A protein surface that mixes greasy patches with polar and charged groups poses a chemical problem: a binder must displace water from the former without leaving the latter buried and unpartnered. Here that surface belongs to a PemK/MazF family toxin from a Bacteroidota type II toxin-antitoxin system, and the binder is a nanobody.

Target: MVINQYDVALVSSEPTAGGDVRPPRPCVIISPNEMNRQVDTLVVAPMTVTSKSYPSRVPVRSNGHTGWVVLDQIRTVDRQQVSQVLGRLSQDETDEIKQVIKELFVD

Starting nanobody: QVQLQESGGGLVQPGGSLRLSCAASGSISSLNAVGWYRQPPGKQREWVATIIKDGTILYADSVKGRFAISRDNAKNTVYLQMNDLKPEDTAVYYCNALEGLVESWGQGTQVTVSS

Predicted structure:
């Protein structure tokens, strides 16, 4: 499966010690393609249809629905947790994500 | 938005089996995930099992080895085969589907495990 930066993918959660594996949730691939092709870990941000308006969250559209990329919950996942690539974000959406990432983590 | 209808619930003795069905109003092959949740009396709704579009299957630990999820794309139906049923499996069972970011829920079917 080819996984590219800014793809929208279904990602399952890791089970806790003795806990259940949870159903997969939509996430955006944040990690650069050099990492995506060479290592077994990915960096992702979860997506949700409901969110408070925070500076760390970017509105996006998916099949006529409004969702949010939750950049305050960026995490690492194993590549094997990605079950399906659903599509890609638009250029405008990725540009806004890049700006928010710079504001949160770089500047 | 897909509509989901569960069926196959009922009263069964401990150790018995039931097969639940979840019929979809549209093609289930286009849904990203379809699964089952349950709500025991007086408790929160809990996840049971999910089948993903690519065929990957996931189970909650409490049902692993006893329940089996499957799908029939020609009938637009997802099944939950429940074996070795126990009183703690008593719940309303709900079908759930994910299409993009949108979740859909069925109305539920009652399963009662009692002697």
């Amino acid at each position: 499966m080819v996984i590219n930066q800014y793809d929208v993918a279904l990602v399952s959660s890791e089970p806790t010690a003795g806990g259940d594996v949870r159903p997969p949730r939509p996430c955006v691939i944040i990690s650069p393609n050099e990492m995506n092709r060479q290592v077994d870990t990915l960096v992702v941000a979860p997506m949700t249809v409901t969110s408070k308006s925070y500076p760390s969250r970017v509105p996006v559209r998916s099949n006529g629905h409004t969702g949010w990329v939750v950049l305050d919950q960026i995490r690492t996942v194993d590549r094997q947790q990605v079950s399906q690539v659903l599509g890609r974000l638009s250029q405008d959406e990725t540009d806004e994500i890049k700006q928010v990432i710079k504001e949160l983590f770089v500047d | 938005q897909v509509q989901l209808q569960e069926s196959g619930g009922g009263l069964v003795q401990p150790g018995g089996s039931l097969r639940l069905s979840c019929a979809a109003s549209g093609s289930i092959s286009s849904l990203n995930a379809v699964g089952w949740y349950r709500q025991p009396p007086g408790k929160q709704r809990e996840w049971v099992a999910t089948i993903i579009k690519d065929g990957t299957i996931l189970y909650a630990d409490s049902v692993k080895g006893r329940f089996a999820i499957s799908r029939d794309n020609a009938k637009n139906t997802v099944y939950l085969q429940m074996n070795d049923l126990k009183p703690e499996d008593t719940a309303v069972y709900y079908c759930n589907a994910l299409e993009g970011l949108v979740e859909s829920w069925g109305q539920g079917t009652q399963v009662t495990v009692s002697s």

All structures and effects on binding are computed, from a model's assessment of the interface, rather than measured. Numbering is sequential along each chain, not by an antibody scheme. Each variant is built on the reference, the best design so far, and replaces it only if predicted to be better. The first reference is the starting nanobody, which the model cannot place reliably on the target.

## Variant 1: positions 52 and 54

What do histidines in place of the binder's Ile52 and Asp54 do? Neither CDR2 residue has known contacts.

Prediction: Computed binding goes down. The placement remains uncertain, so no contacts explain the drop.

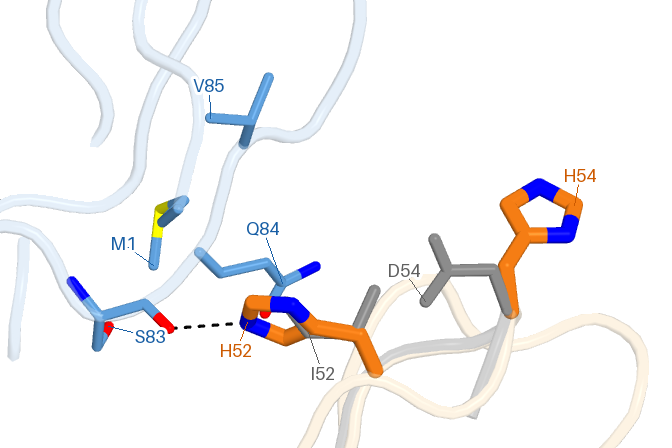
Histidines in place of Ile52 and Asp54 near target Met1, Ser83, Gln84 and Val85, with the old binder laid onto the new pose; close-ups show old side chains gray, new ones orange and target residues blue. Only one of the repeated predictions is pictured each time, with dashes for its possible hydrogen bonds; the text follows the consensus of the predictions, so the two can differ.

## Variant 2: position 32

How does leucine fare in place of Asn32, a polar CDR1 residue with no established partner?

Prediction: Computed binding stays about level. The added hydrocarbon brings no dependable binding mode.

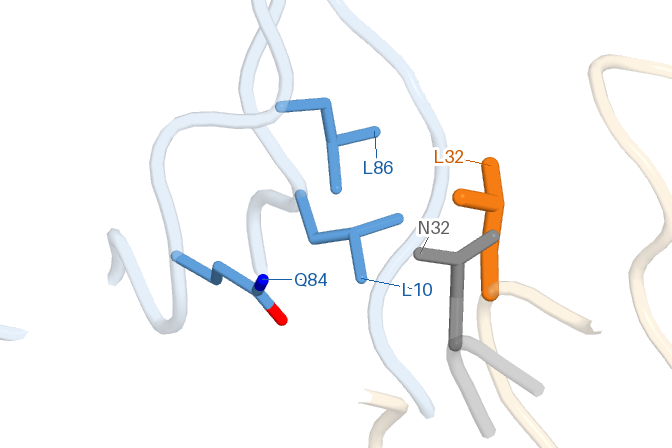
Leucine in place of Asn32, with target Leu10, Gln84 and Leu86.

## Variant 3: position 98

What about methionine in place of Leu98 in CDR3, whose contacts are also unknown?

Prediction: Computed binding hardly moves. One nonpolar chain replaces another, and the placement is still unresolved.

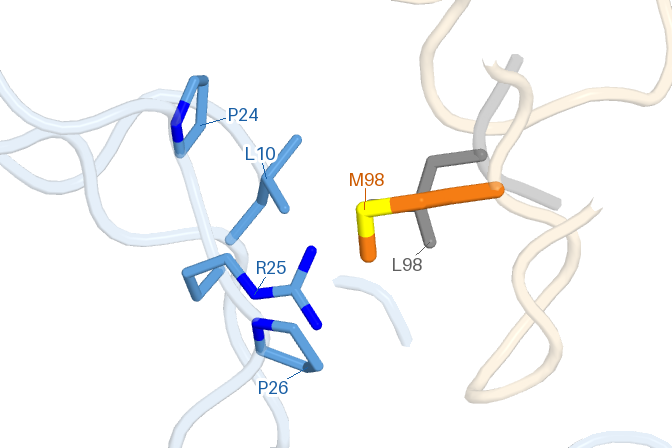
Methionine in place of Leu98, with target Leu10, Pro24, Arg25 and Pro26.

## Variant 4: positions 101 and 103

What follows from tyrosine in place of Leu101 and phenylalanine in place of Glu103? Neither CDR3 residue has defined contacts yet.

Prediction: The pair is predicted to improve binding and becomes the reference. A definite binding mode appears. Tyr101 lies against the target's Val8, Met47 and Ser62, hydrogen bonds to the Arg88 backbone, and uses its own backbone to bond to Ser62. Phe103 grazes target Pro24, Pro26 and Val49. Rings plausibly suit these largely nonpolar surroundings, though neither mutation is tested alone.

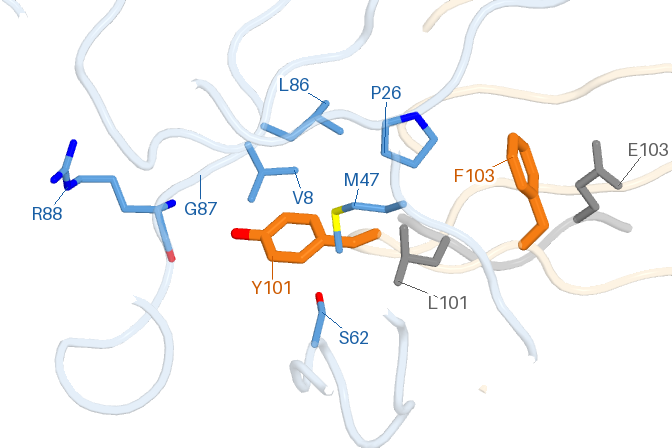
Tyrosine in place of Leu101 and phenylalanine in place of Glu103, with target Val8, Pro26, Met47, Ser62 and Arg88.

## Variant 5: positions 101 and 102

How do arginine in place of Tyr101 and threonine in place of Val102 compare? Tyr101 makes the contacts just described, and Val102 rests on target Val49 and His65.

Prediction: Computed binding falls sharply, and the defined placement is lost. Putting a charge beside target Val8 and Met47 may be costly, but the more polar threonine could contribute.

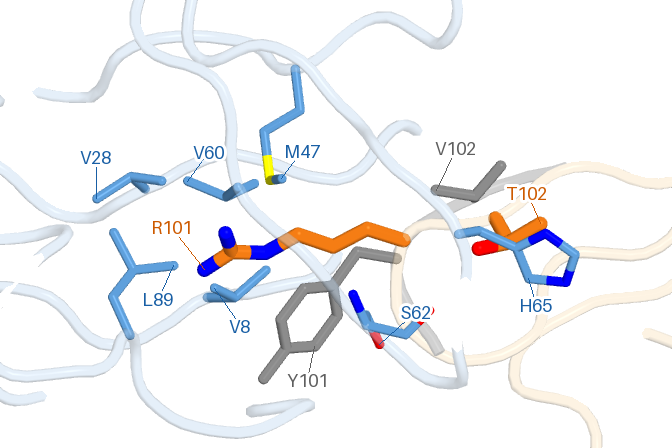
Arginine in place of Tyr101 and threonine in place of Val102, laid onto the earlier pose, with target Val8, Met47, Ser62 and His65.

## Variant 6: position 98

What does tyrosine do in place of Leu98, which now brushes target Leu10, Pro26 and Leu86?

Prediction: This single mutation is predicted to impair binding severely, leaving no reliable placement. The ring may be too bulky, or its hydroxyl may lack a partner among these nonpolar residues.

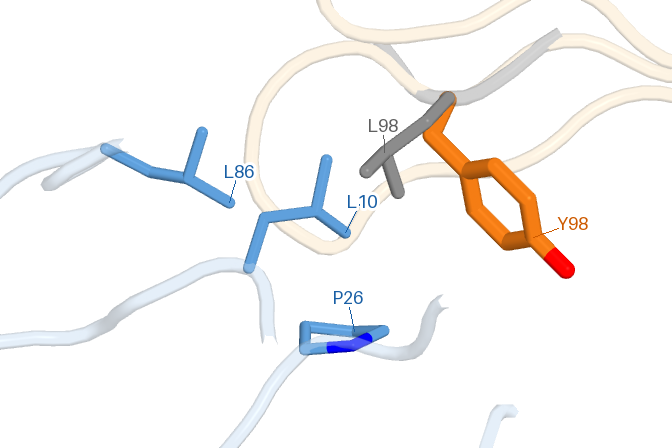
Tyrosine in place of Leu98, laid onto the earlier pose, with target Leu10, Pro26 and Leu86.

## Variant 7: positions 33 and 58

What comes of methionine in place of Ala33 and tyrosine in place of Leu58? Ala33, in CDR1, skims target Leu10; Leu58, in CDR2, meets target Pro24.

Prediction: Computed binding goes up, and both mutations enter the reference. Met33 presses against Leu10, while Tyr58 spans the target loop of Val21, Arg22, Pro23 and Pro24. Binder Asn32 gains a hydrogen bond to target Gln84, although some contacts elsewhere lapse. Aromatic faces pair well with proline rings, which may account for part of the gain.

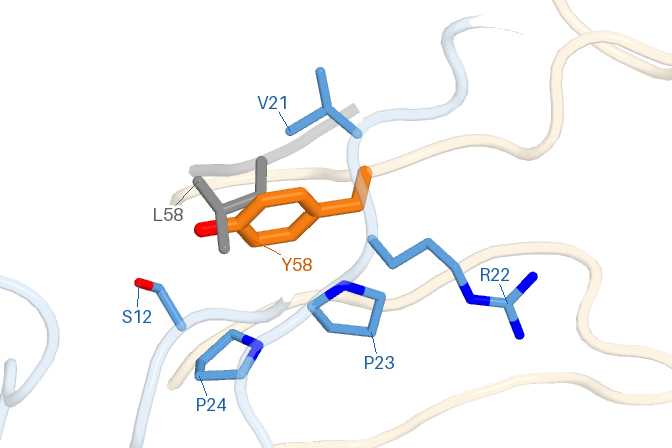
Tyrosine in place of Leu58, with target Val21, Arg22, Pro23 and Pro24.

## Variant 8: positions 58 and 59

What is the effect of asparagine in place of Tyr58 and phenylalanine in place of Tyr59? Tyr58 covers that target loop, while Tyr59 only grazes Val21.

Prediction: Computed binding drops steeply, and the placement becomes uncertain. Small, polar asparagine is probably a poor cover for prolines, though removing the Tyr59 hydroxyl may also matter.

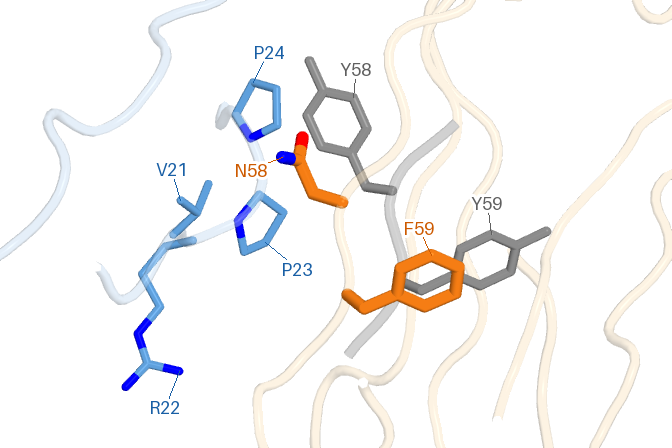
Asparagine in place of Tyr58 and phenylalanine in place of Tyr59, with target Val21 through Pro24.

## Variant 9: position 58

How does isoleucine perform in place of Tyr58, along target Val21 through Pro24?

Prediction: It is predicted to impair binding. Ile58 reaches only Val21, and binder Asn32 loses its hydrogen bond to target Gln84. This isolated mutation suggests that greasiness is insufficient without tyrosine's breadth.

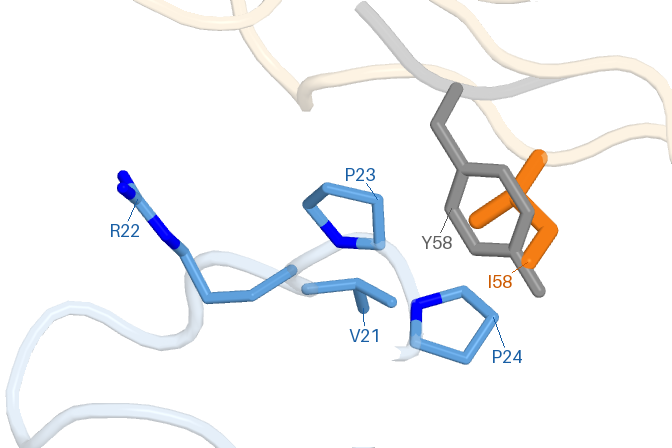
Isoleucine in place of Tyr58, with target Val21 through Pro24.

## Variant 10: positions 58 and 99

What happens with alanine in place of Tyr58 and phenylalanine in place of Glu99? Tyr58 lines the proline loop; Glu99, in CDR3, touches target Asn63 and makes a backbone hydrogen bond to it.

Prediction: Computed binding goes down. Ala58 makes no lasting contact, while Phe99 meets target His65 and forms a backbone hydrogen bond to Ser62. Lost coverage of the loop is a likely cause, but Phe99's own effect cannot be separated.

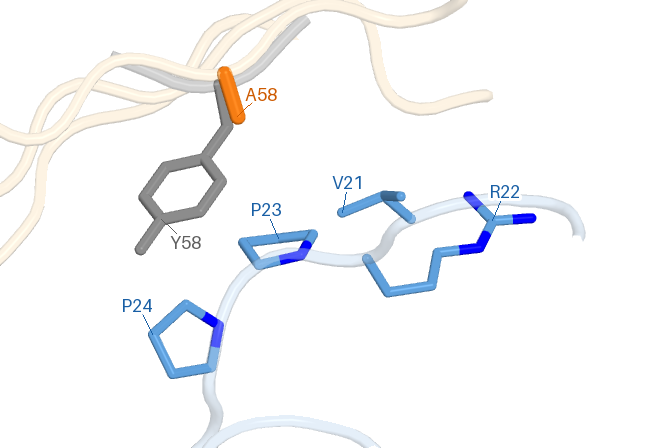
Alanine in place of Tyr58, with target Val21 through Pro24.

## Variant 11: positions 52 and 102

What about leucine in place of Ile52 and histidine in place of Val102? Ile52 touches target Pro24, and Val102 now meets Ser62, His65, Thr66 and Gly67.

Prediction: Computed binding rises substantially, making this the reference. Leu52 keeps Pro24, and His102 keeps only Ser62. Elsewhere, binder Gln1 hydrogen bonds to target Ser62, Tyr37 reaches Val49, and Tyr101 adds Gly87. The mutated residues' contacts do not explain so large a gain; the whole interface may seat better.

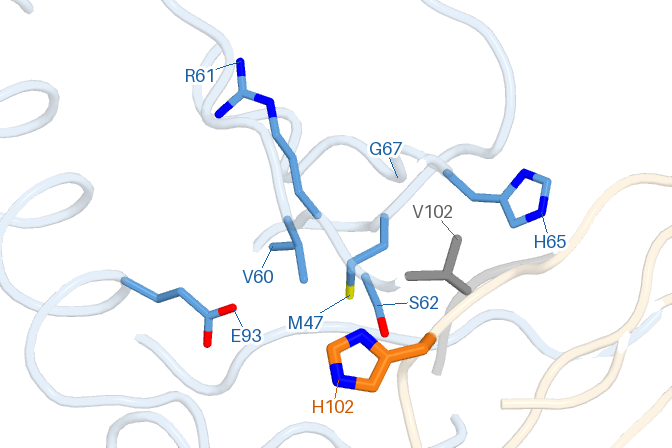
Histidine in place of Val102, with target Val60, Ser62, His65 and Gly67.

## Variant 12: positions 33 and 101

How do leucine in place of Met33 and tryptophan in place of Tyr101 fare? Met33 now touches target Pro24. Tyr101 sits among target Val8, Val60, Gly87, Arg88 and Leu89 and hydrogen bonds to Glu93.

Prediction: The pair is predicted to impair binding greatly. The nanobody shifts, with Leu33 on target Leu10 and Trp101 against Val8, Pro26, Met47, Ser62 and Gly87. The Glu93 bond disappears, as do the binder's Gln1 and Tyr37 contacts. The larger ring probably cannot sit as tyrosine does, although Leu33 may share responsibility.

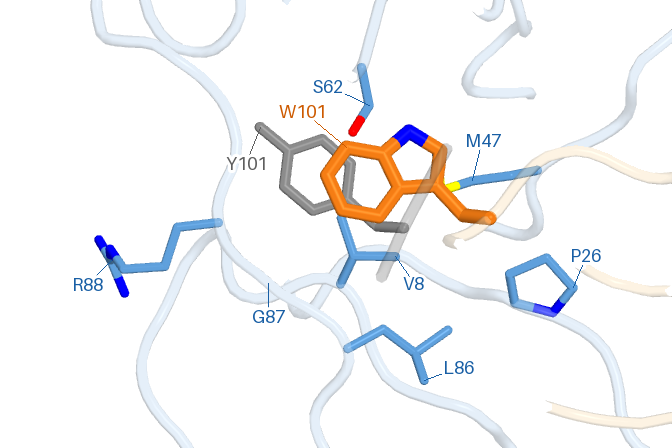
Tryptophan in place of Tyr101, with target Val8, Pro26, Met47, Ser62 and Gly87.

## Variant 13: positions 100 and 101

What results from phenylalanine in place of Gly100 and glycine in place of Tyr101? Gly100 brushes target Leu86, and Tyr101 occupies the site between Val8 and Glu93.

Prediction: Computed binding plunges, with no dependable placement left. A ring one position earlier apparently cannot substitute for tyrosine, and moving the glycine may also reshape CDR3.

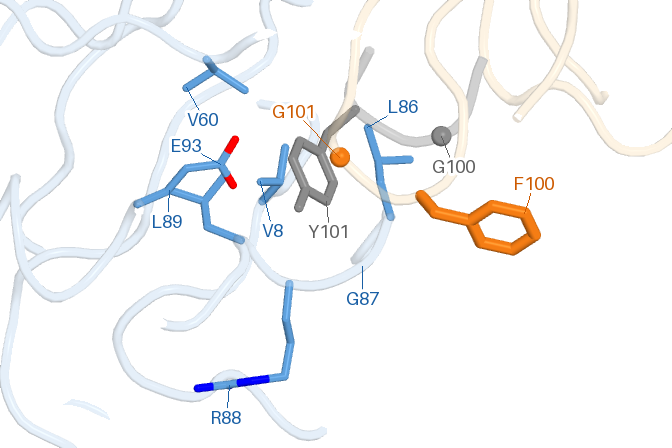
Phenylalanine in place of Gly100 and glycine in place of Tyr101, with target Val8, Val60, Leu86 and Glu93.

## Variant 14: positions 101 and 103

What do leucine in place of Tyr101 and tyrosine in place of Phe103 bring? Tyr101 holds the same site, and Phe103 rests on target Pro26 and Val49.

Prediction: Computed binding goes down markedly. Tyr103 keeps both partners, but Leu101 meets only target Val8, Leu86 and Gly87 and cannot bond to Glu93. Binder Gln1, Met33 and Tyr37 also lose contacts. Position 101 seems the likelier cause, though the added hydroxyl at 103 could contribute.

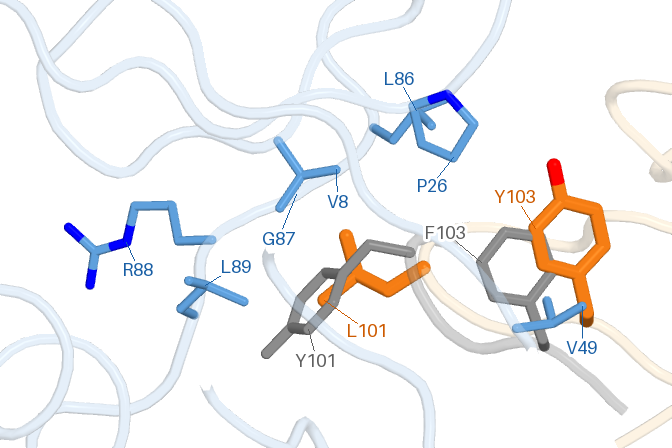
Leucine in place of Tyr101 and tyrosine in place of Phe103, with target Val8, Pro26, Val49, Leu86 and Gly87.

## Variant 15: position 57

What does leucine do in place of Ile57, a CDR2 residue without persistent target contact?

Prediction: Computed binding is essentially unchanged, and the reference stays. Leu57 also remains clear of the target, probably explaining the indifference.

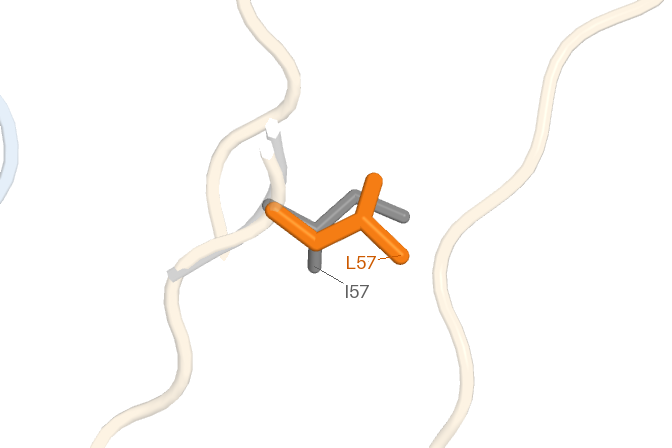
Leucine in place of Ile57, with no target residue near enough to draw.

## Variant 16: position 32

How does valine compare in place of Asn32, which hydrogen bonds to target Gln84?

Prediction: Valine is predicted to improve binding and is carried forward. It trades the hydrogen bond for packing against target Leu10 and Leu86, and covering these leucines plausibly repays the loss. Leucine at position 32 was neutral earlier, but in a design without a settled placement, so the tests are not directly comparable.

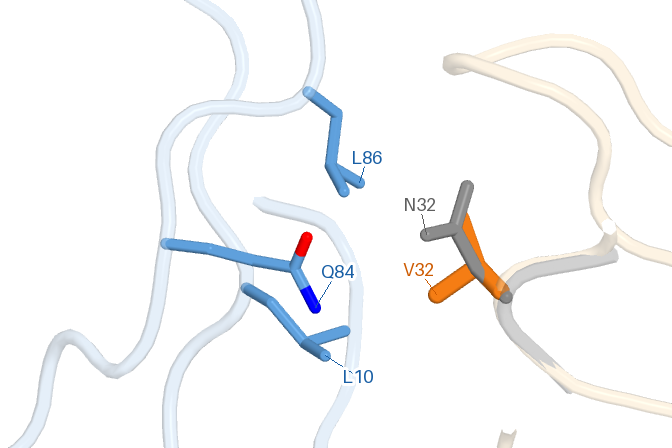
Valine in place of Asn32, with target Leu10, Gln84 and Leu86.

## What this target wants

Variant 16 is the best design overall, with a confidently modelled interface and much better predicted binding than the start. It carries Val32, Met33, Leu52, Tyr58, Tyr101, His102 and Phe103.

Final nanobody: QVQLQESGGGLVQPGGSLRLSCAASGSISSLVMVGWYRQPPGKQREWVATILKDGTIYYADSVKGRFAISRDNAKNTVYLQMNDLKPEDTAVYYCNALEGYHFSWGQGTQVTVSS

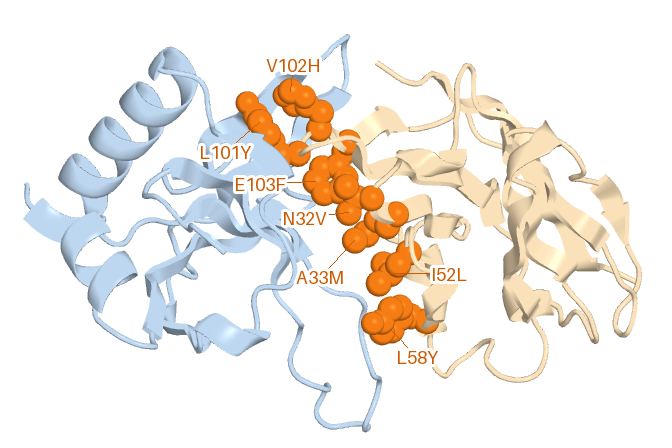
The final complex, with the target pale blue, the binder pale orange and side chains that differ from the start as orange spheres.

The predictions favor tyrosine at binder position 101, packed beside target Val8 and Val60 and hydrogen bonded to Glu93 and the Arg88 backbone. They favor another at 58, spread across the target's proline loop, and a compact nonpolar residue at 32, against Leu10 and Leu86.

Supporting these, binder Met33 and Leu52 cover target Pro24, Leu98 meets Pro26, Phe103 covers Pro26 and Val49, and His102 meets Ser62. Apart from Leu98, these arrived in paired mutations, so their individual worth is uncertain.

The predictions argue against a bulky ring at 98, a smaller side chain at 58, and replacing Tyr101, although every such replacement came with a second mutation. Overall, they favor nonpolar side chains sized to each patch, with polar groups where the target offers a partner.